Side-chain edits in a minibinder against salmolysin

The target was salmolysin, from Pseudomonadota.

Target sequence: MEDIDLLRLRLTSSLRPMGVLWRHIAQEALTVHGISVSGGSALLFIGRLGEGVSHSALAEELGMEPASLVRIVDQLSQAGLLRREQGLHDRRVKTLWFTDAGRELSRKIETELVALRSRVLAPLSKADLEAALRVFHVLEQAAQTRPPNDPMLDKRHDRAAR

Starting binder sequence: SFDGLPKEVQKIYFSEFLWNLAADFQDEQFRKGLEDSPETKRFMDFIVDKVRAVDSGDDEAFLALVRAFR

Computed backbone of the complex, before any changes:
């Protein structure tokens, strides 16, 4: 195997493992603040999607089973971080809103993740980070040359539009 | 075949196999809201330890580890 072929193998075989490691690193940082990964993810995504997001939309965006999200939202509500309200267009739809404490914690979690990325990635130069992003761009472009009726491409486009 | 590959390539593929087990388990636990459970932590620590053993072990230790997973 030539050196460039080995580098390509190391690169592509590393993509999924690094996601696993990053989630582990983030969990450790959140645990210092008494925040579960599941709870912290829910708060972050409510902030990013906007308050008033439906329970089902949040579950879909997180990739979490709706019943599991019910339990997480119950815990966050009991902790005084979230409130549920009835949806305007369908009263069976529950919408999710921050309390003042929940909004502050969501903002704090975002700030902690900025600090975490700064610490963990500090050894890398701007050029290193830009090179890594070029790799992601090449992969993204290669995936987009597949036929439009590919279910995997359709799911990726839907996630990107969110 | 796997056994015919250079050892460095074998180690890359086996580490990828271990990480795919970890990733699949982590995704399932997150879907169920159990990512913070002690069982999830123990399994992730187990996989990290085995990956570390692949990286730090000699070829004979590596092959013994591979056999343990077959």

All structures and changes in binding described here were computed, and none was measured.

The first candidate carried three binder edits: valine in place of Ile12, glutamate in place of Ala22 and glutamate in place of Gln26. Ile12 had rested against the target's Leu9 and Arg10, Ala22 had grazed its Val20, and Gln26 had met its Val20 and Arg23. The candidate scored far below the starting design, which remained the incumbent, the best design so far. No reliable complex emerged. Lost nonpolar surface or new charges beside a target valine may have been responsible, but the effects could not be separated.

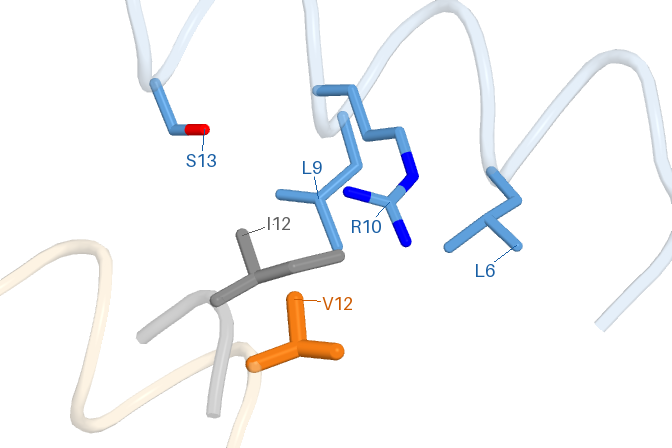
Valine (orange) in place of binder Ile12 (gray), overlaid on the starting pose, with target Leu6, Leu9, Arg10 and Ser13 in blue. Here and below, any dashes link polar atoms that lie close in one sampled model; the text goes by what most predictions agree on, which may be fewer bonds.

The second candidate had aspartate in place of Glu35, a binder loop residue that lay against the target's Val37. It was expected to be a much weaker binder and could not be placed on the target with confidence. Aspartate keeps the charge but is one methylene shorter, so reach may have mattered in this version of the binder.

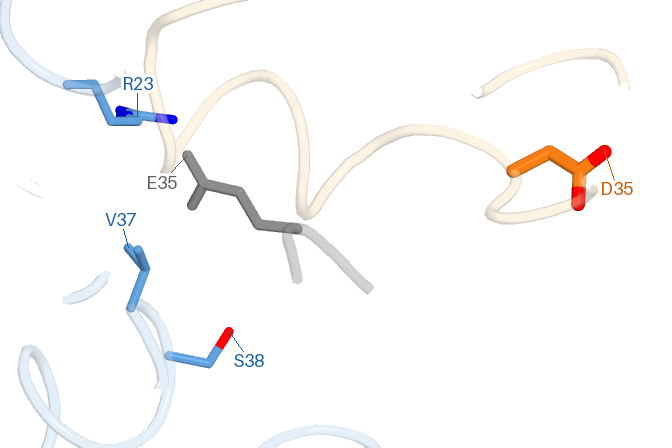
Aspartate in place of binder Glu35, overlaid on the starting pose near target Arg23, Val37 and Ser38.

Next came phenylalanine in place of Trp19, which projected from the binder's first helix onto the target's Pro17, Val20 and Leu21. This candidate scored far below the incumbent, and its position on the target was uncertain. Perhaps the smaller ring gave up hydrophobic surface that the starting interface could not spare.

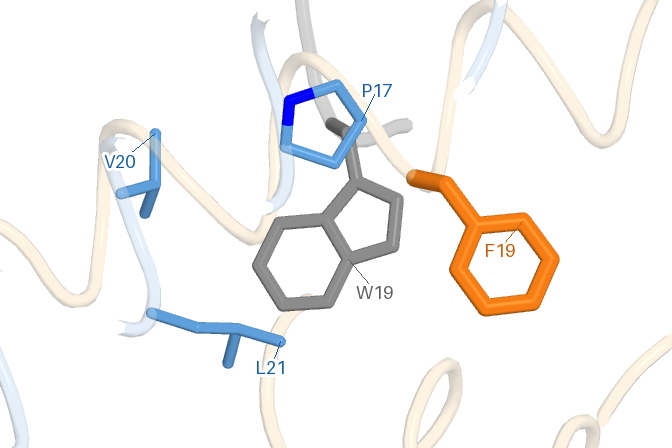
Phenylalanine in place of binder Trp19, overlaid on the starting pose beside target Pro17, Val20 and Leu21.

The fourth candidate combined aspartate in place of Glu8, aspartate in place of Glu35 and asparagine in place of Asp45. On the target, these binder residues had respectively formed a salt bridge with Arg10, touched Val37 and brushed His24. Much weaker binding was expected, and there was no dependable structure to inspect. The loop edit had already caused a large drop alone, so little could be inferred about the other two.

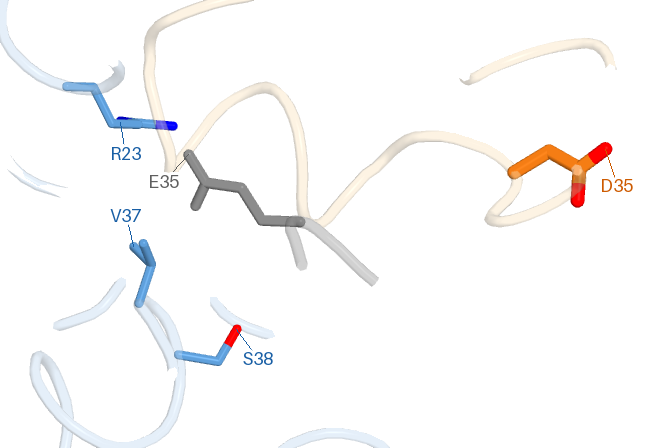
Aspartate in place of binder Glu35, set on the starting pose with target Arg23, Val37 and Ser38.

The fifth candidate altered the binder's first helix with phenylalanine in place of Tyr13, threonine in place of Ala23 and leucine in place of Arg31. Tyr13 had contacted the target's Leu9 and Ala23 its Arg16, while Arg31 had shared a backbone hydrogen bond with its Glu65. The combination scored far below the incumbent. Without a credible complex, the loss could not be assigned to the missing hydroxyl, the added branching or the removed charge.

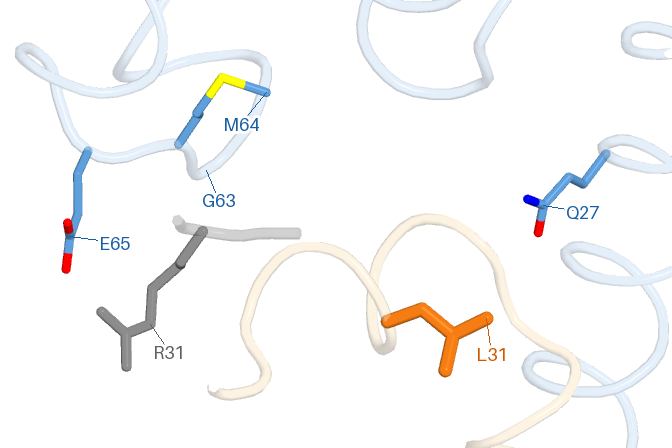
Leucine in place of binder Arg31, overlaid on the starting pose near target Gln27, Gly63, Met64 and Glu65.

The sixth candidate brought together phenylalanine in place of Trp19, glycine in place of Ala23 and leucine in place of Lys32. Trp19 had covered the target's Pro17, Val20 and Leu21, Ala23 had touched its Arg16, and the backbone of Lys32 had hydrogen-bonded to its Ser68 and Arg71. This candidate scored above the starting design and became the incumbent, carrying all three edits forward.

The binder's Phe19 and Leu32 kept their predecessors' partners, and its Gly23 backbone formed a hydrogen bond with the target's Arg16, although its Asp36 lost one to the target's Gln27. Since phenylalanine alone had fared badly, the gain probably depended on one or both of the accompanying edits.

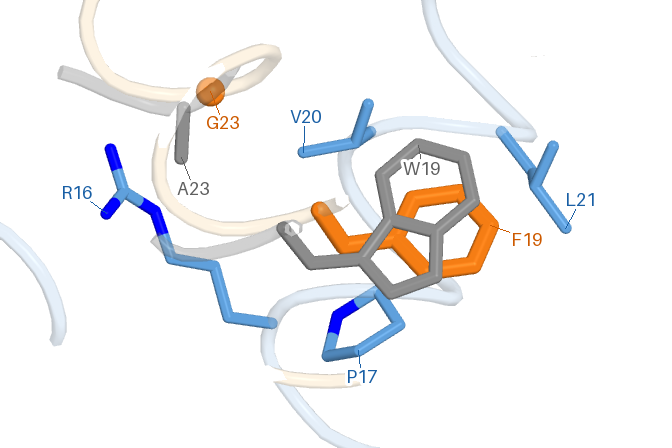
Phenylalanine in place of binder Trp19 and glycine in place of Ala23, with target Arg16, Pro17, Val20 and Leu21.

The seventh candidate put lysine back in place of Leu32, whose backbone bonded to the target's Ser68 and Arg71. It was expected to be a far weaker binder, and no trustworthy complex was obtained. Leucine therefore mattered, at least alongside the binder's Phe19 and Gly23. Backbone bonds could not explain this, since lysine had made them too; leucine may instead have steadied the end of the helix.

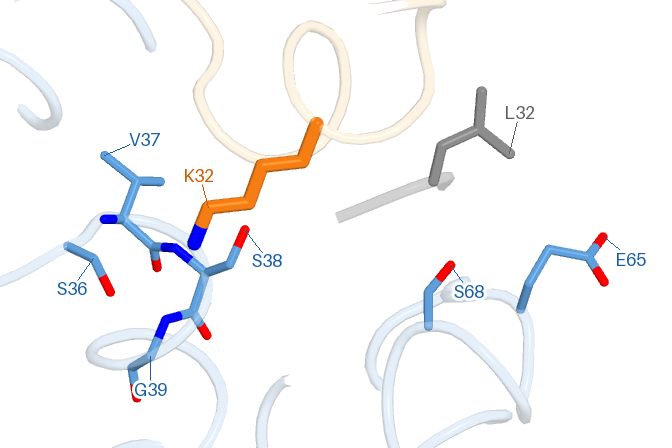
Lysine in place of binder Leu32, overlaid on the incumbent's pose near target Val37, Ser38, Glu65 and Ser68.

Leucine in place of Phe19 changed the binder side chain facing the target's Pro17, Val20 and Leu21. The candidate scored about level with the incumbent, and phenylalanine was retained. Leucine still reached the target's Pro17 and Leu21, though not Val20, suggesting that this patch could accept a nonpolar group without an aromatic ring.

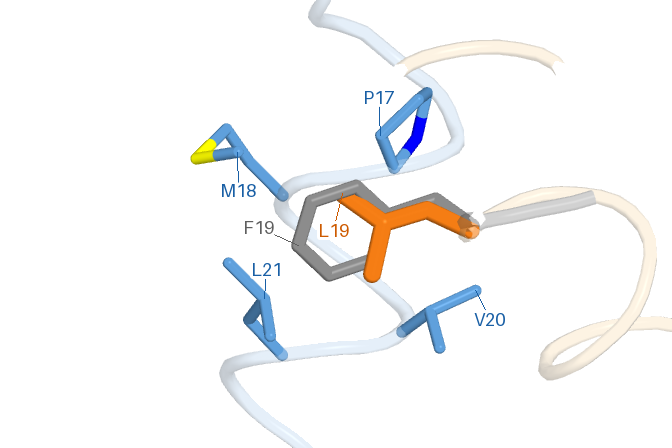
Leucine in place of binder Phe19, with target Pro17, Met18, Val20 and Leu21.

The ninth candidate had arginine in place of Asn20, which in the incumbent only skimmed the target's Arg16. It scored below the incumbent. The new arginine made equally little contact. The binder's Gly23 and Glu35 lost backbone hydrogen bonds to the target's Arg16 and Gln27, respectively, while its Asp36 gained a hydrogen bond to the target's Ser36. Repulsion between neighboring arginines may have shifted the fit.

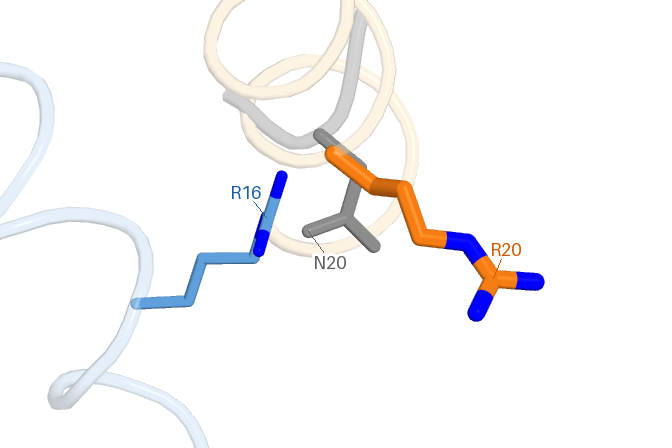
Arginine in place of binder Asn20, beside target Arg16.

Aspartate in place of Glu35 was then tried on the current incumbent, where this binder glutamate formed a salt bridge with the target's Arg23, bonded through its backbone to target Gln27 and touched target Val37. The candidate was expected to be a stronger binder and became the incumbent.

Asp35 settled against the target's Ser38, hydrogen-bonding to that residue and to the backbone of both Val37 and Ser38. The binder's Phe30 gained contact with the same pair, while its Asp36 gave up a bond to the target's Val37 backbone. A short carboxylate suits nearby backbone amides and hydroxyls, provided it is held precisely. The same edit had scored far below the starting design, so its value apparently depended on the three edits adopted since.

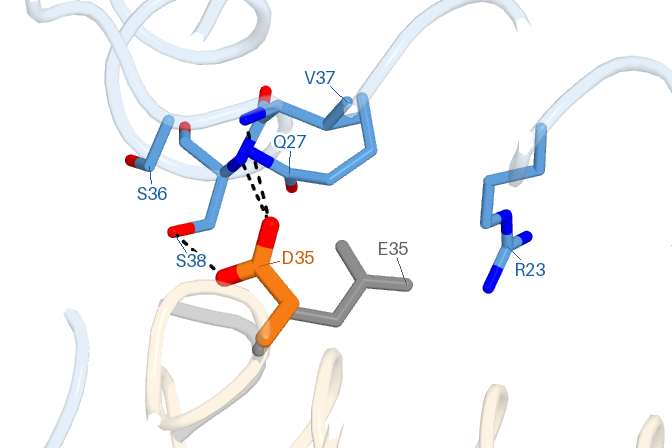
Aspartate in place of binder Glu35, with target Arg23, Gln27, Ser36, Val37 and Ser38.

The eleventh candidate placed isoleucine in place of Phe19, the binder ring over the target's Pro17, Val20 and Leu21. It scored far below the incumbent. Isoleucine touched all three, so the contacts did not explain the drop. Because leucine had been tolerated, shape was a likelier cause than size: isoleucine branches next to the backbone, restricting how it can sit in a helix.

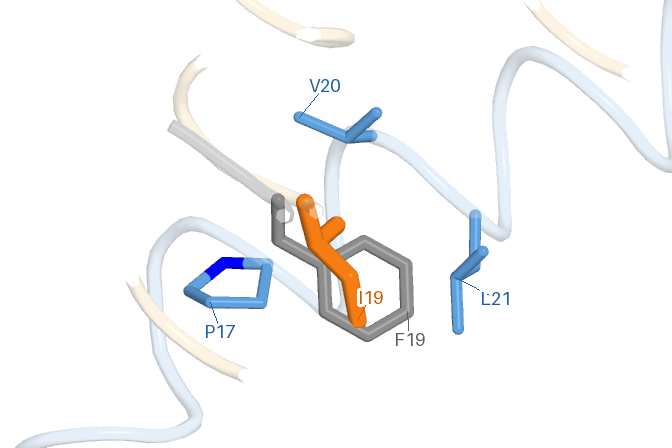
Isoleucine in place of binder Phe19, facing target Pro17, Val20 and Leu21.

In the binder's second helix, phenylalanine in place of Val48 enlarged a residue that had scarcely reached the target's Leu21 and His24. Stronger binding was expected, and this candidate became the incumbent. The ring lay against the target's Val20, Leu21 and His24, although the binder's Met44 lost contact with that histidine. It probably filled space that valine had left open, extending the hydrophobic contact already made by the binder's Phe19.

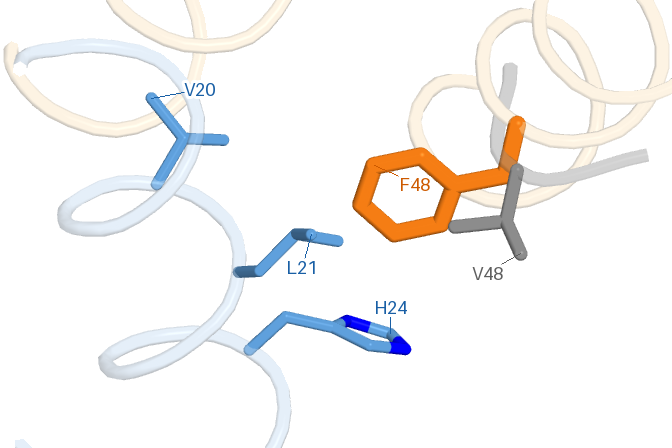
Phenylalanine in place of binder Val48, with target Val20, Leu21 and His24.

The thirteenth candidate had glycine in place of Asp24, a binder residue salt-bridged to the target's Arg16. It was expected to be a much weaker binder than the incumbent. Glycine retained only a glancing contact with the arginine. Loss of the charge pair was the likely cause, perhaps compounded by a flexible second glycine beside the binder's Gly23.

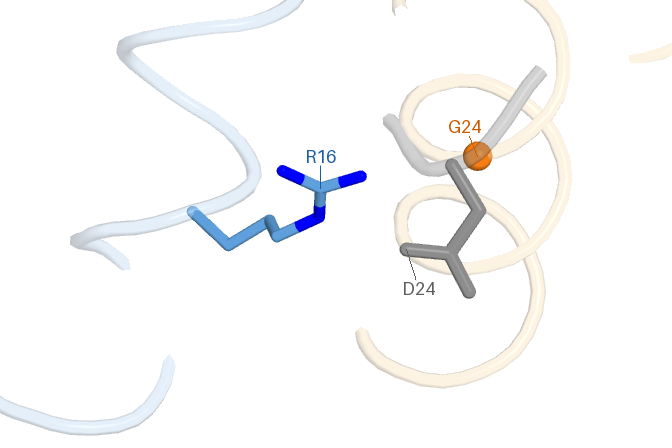
Glycine in place of binder Asp24, beside target Arg16.

The next candidate combined tryptophan in place of Asp27, serine in place of Arg31 and threonine in place of Asp35. Asp27 had formed salt bridges with the target's Arg16 and Arg23, Arg31 had met its Met64 and the backbone of its Glu65, and Asp35 had bonded to its Val37 and Ser38. Together the edits scored far below the incumbent.

Trp27 lay against the target's Arg23, Gly63 and His157 without salt bridges, Ser31 made only faint contacts, and Thr35 bonded to the target's Gln27 instead. The binder's Leu32 also lost both backbone bonds, and its Phe48 lost the target's Val20. Disruption of this polar network probably explained the drop, though no single edit could be blamed.

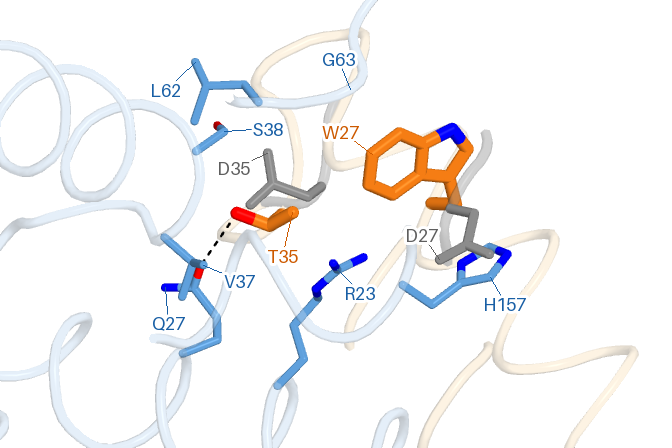
Threonine in place of binder Asp35 and tryptophan in place of Asp27, with target Arg23, Gln27, Val37, Ser38, Gly63 and His157.

Valine in place of Phe30 changed a binder residue that spanned the target's Arg23, Val37, Ser38, Ser41 and Met64. This candidate scored below the incumbent. Valine reached only the arginine. Nearby, the binder's Arg31 lost the target's Met64, and its Asp35 lost a bond to the target's Val37 backbone, although Asp35 and Asp36 now leaned on that valine. The large ring seemed both to fill the site and to help position the binder's loop.

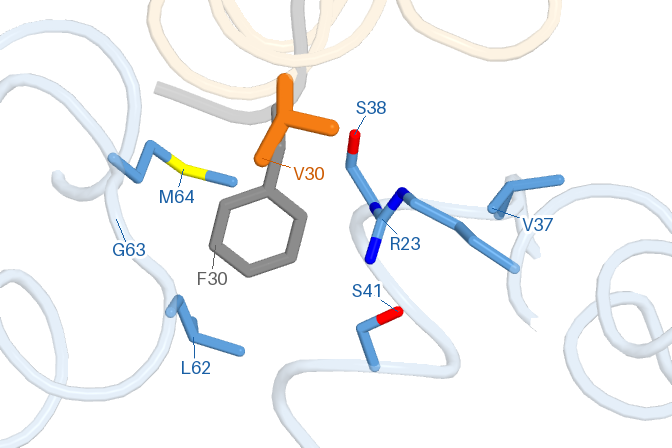
Valine in place of binder Phe30, among target Arg23, Val37, Ser38, Ser41 and Met64.

The sixteenth candidate carried isoleucine in place of Leu5, aspartate in place of Ile12 and glutamate in place of Gly23. Leu5 had no consistent target partner, Ile12 lay on the target's Leu9 and Arg10, and Gly23 now only brushed its Arg16 and Val20. The result was expected to be a far weaker binder.

Glu23 contacted both of those target residues and formed a salt bridge with Arg16, but Asp12 made no lasting contact. The binder's Glu8 lost the target's Leu6 and Arg10, and its Tyr13 lost the target's Leu9. A charge at a nonpolar contact may have released this end of the helix, although that edit was not tested alone.

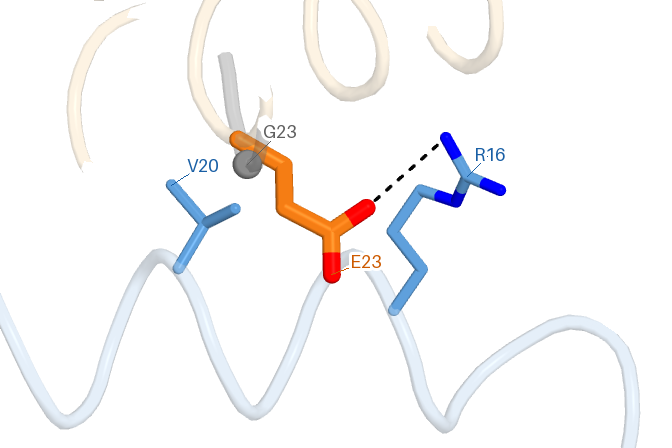
Glutamate in place of binder Gly23, with target Arg16 and Val20.

Phenylalanine in place of Val9 enlarged a binder side chain that touched the target's Met1. The candidate scored below the incumbent. The ring kept that contact and added the target's Leu6 and Leu9, so the contacts offered no clear explanation. Touching more residues did not by itself improve predicted binding.

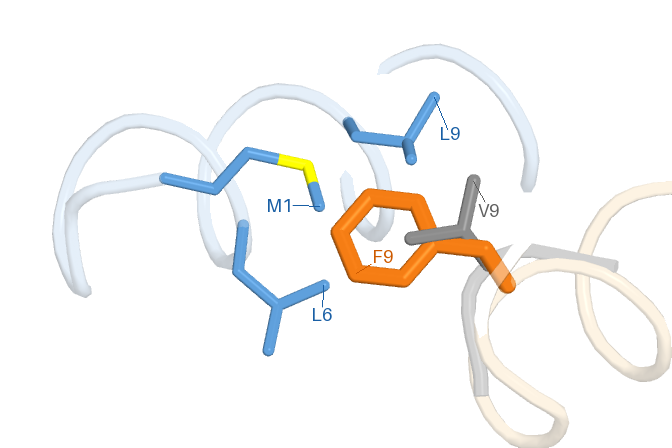
Phenylalanine in place of binder Val9, near target Met1, Leu6 and Leu9.

Tyrosine in place of Phe19 added a hydroxyl to the binder ring covering the target's Pro17, Val20 and Leu21. Expected binding was essentially unchanged, and the incumbent stayed. Tyrosine kept all three contacts, suggesting that the ring did the work and the hydroxyl was simply accommodated.

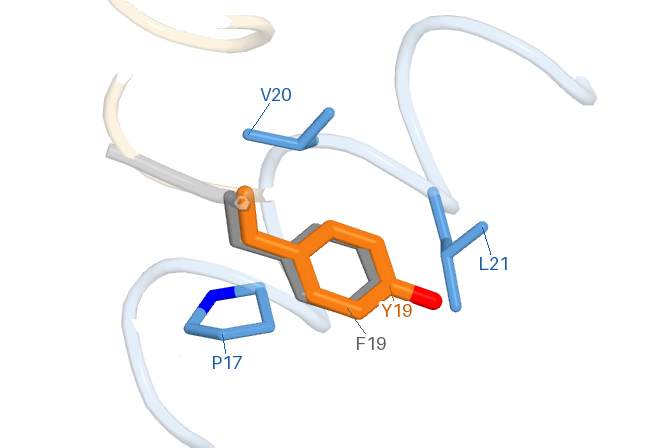
Tyrosine in place of binder Phe19, over target Pro17, Val20 and Leu21.

Another candidate had glutamate in place of Gly33, a binder loop residue lying just within reach of the target's Ser38, Ser68, Arg71 and Ile72. It scored far below the incumbent. Glutamate formed a salt bridge with the target's Arg71 and a hydrogen bond to its Ile72 backbone. However, the binder's Arg31 traded its backbone bond with target Glu65 for one with target Ser68, and its Leu32 lost the bond to that serine. Glycine may have permitted a turn or close approach that the larger residue could not.

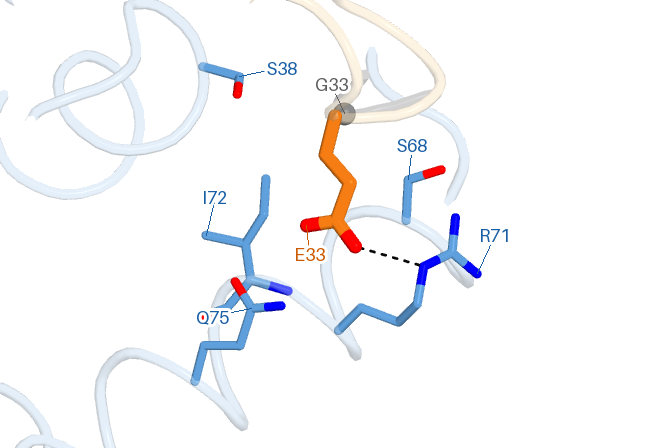
Glutamate in place of binder Gly33, with target Ser38, Ser68, Arg71, Ile72 and Gln75.

The best design overall was the twelfth candidate, which differed from the start by Phe19, Gly23, Leu32, Asp35 and Phe48. It scored far above the starting design, and its interface was predicted with confidence.

Final binder sequence: SFDGLPKEVQKIYFSEFLFNLAGDFQDEQFRLGLDDSPETKRFMDFIFDKVRAVDSGDDEAFLALVRAFR

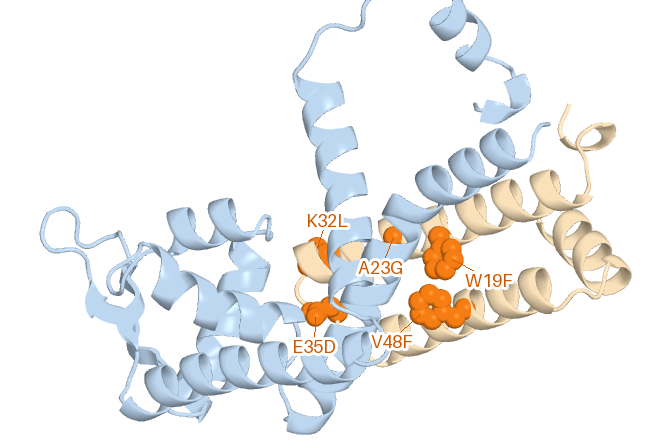
The whole final complex, with the target in pale blue, the binder in pale orange and the side chains that differ from the start as orange spheres.

The predictions favored a binder that covered the target's Pro17, Val20 and Leu21 patch from both helices. Binder position 19 accepted phenylalanine, tyrosine or leucine, but not isoleucine, and position 48 did better with phenylalanine than valine. Beside this patch, the favored design met the target's Arg16 and Arg23 with aspartates at binder positions 24 and 27, the evidence being more direct for 24. It also kept Glu8 and a nonpolar Ile12 against the stretch around the target's Leu9 and Arg10, though these were edited only in combinations.

Around the end of the binder's first helix, the predictions favored a large ring at 30, leucine at 32, glycine at 33 and, once Phe19, Gly23 and Leu32 were present, aspartate at 35. They disfavored arginine at binder position 20, a bulky ring at 9, and new salt bridges that came at the expense of established packing or backbone hydrogen bonds.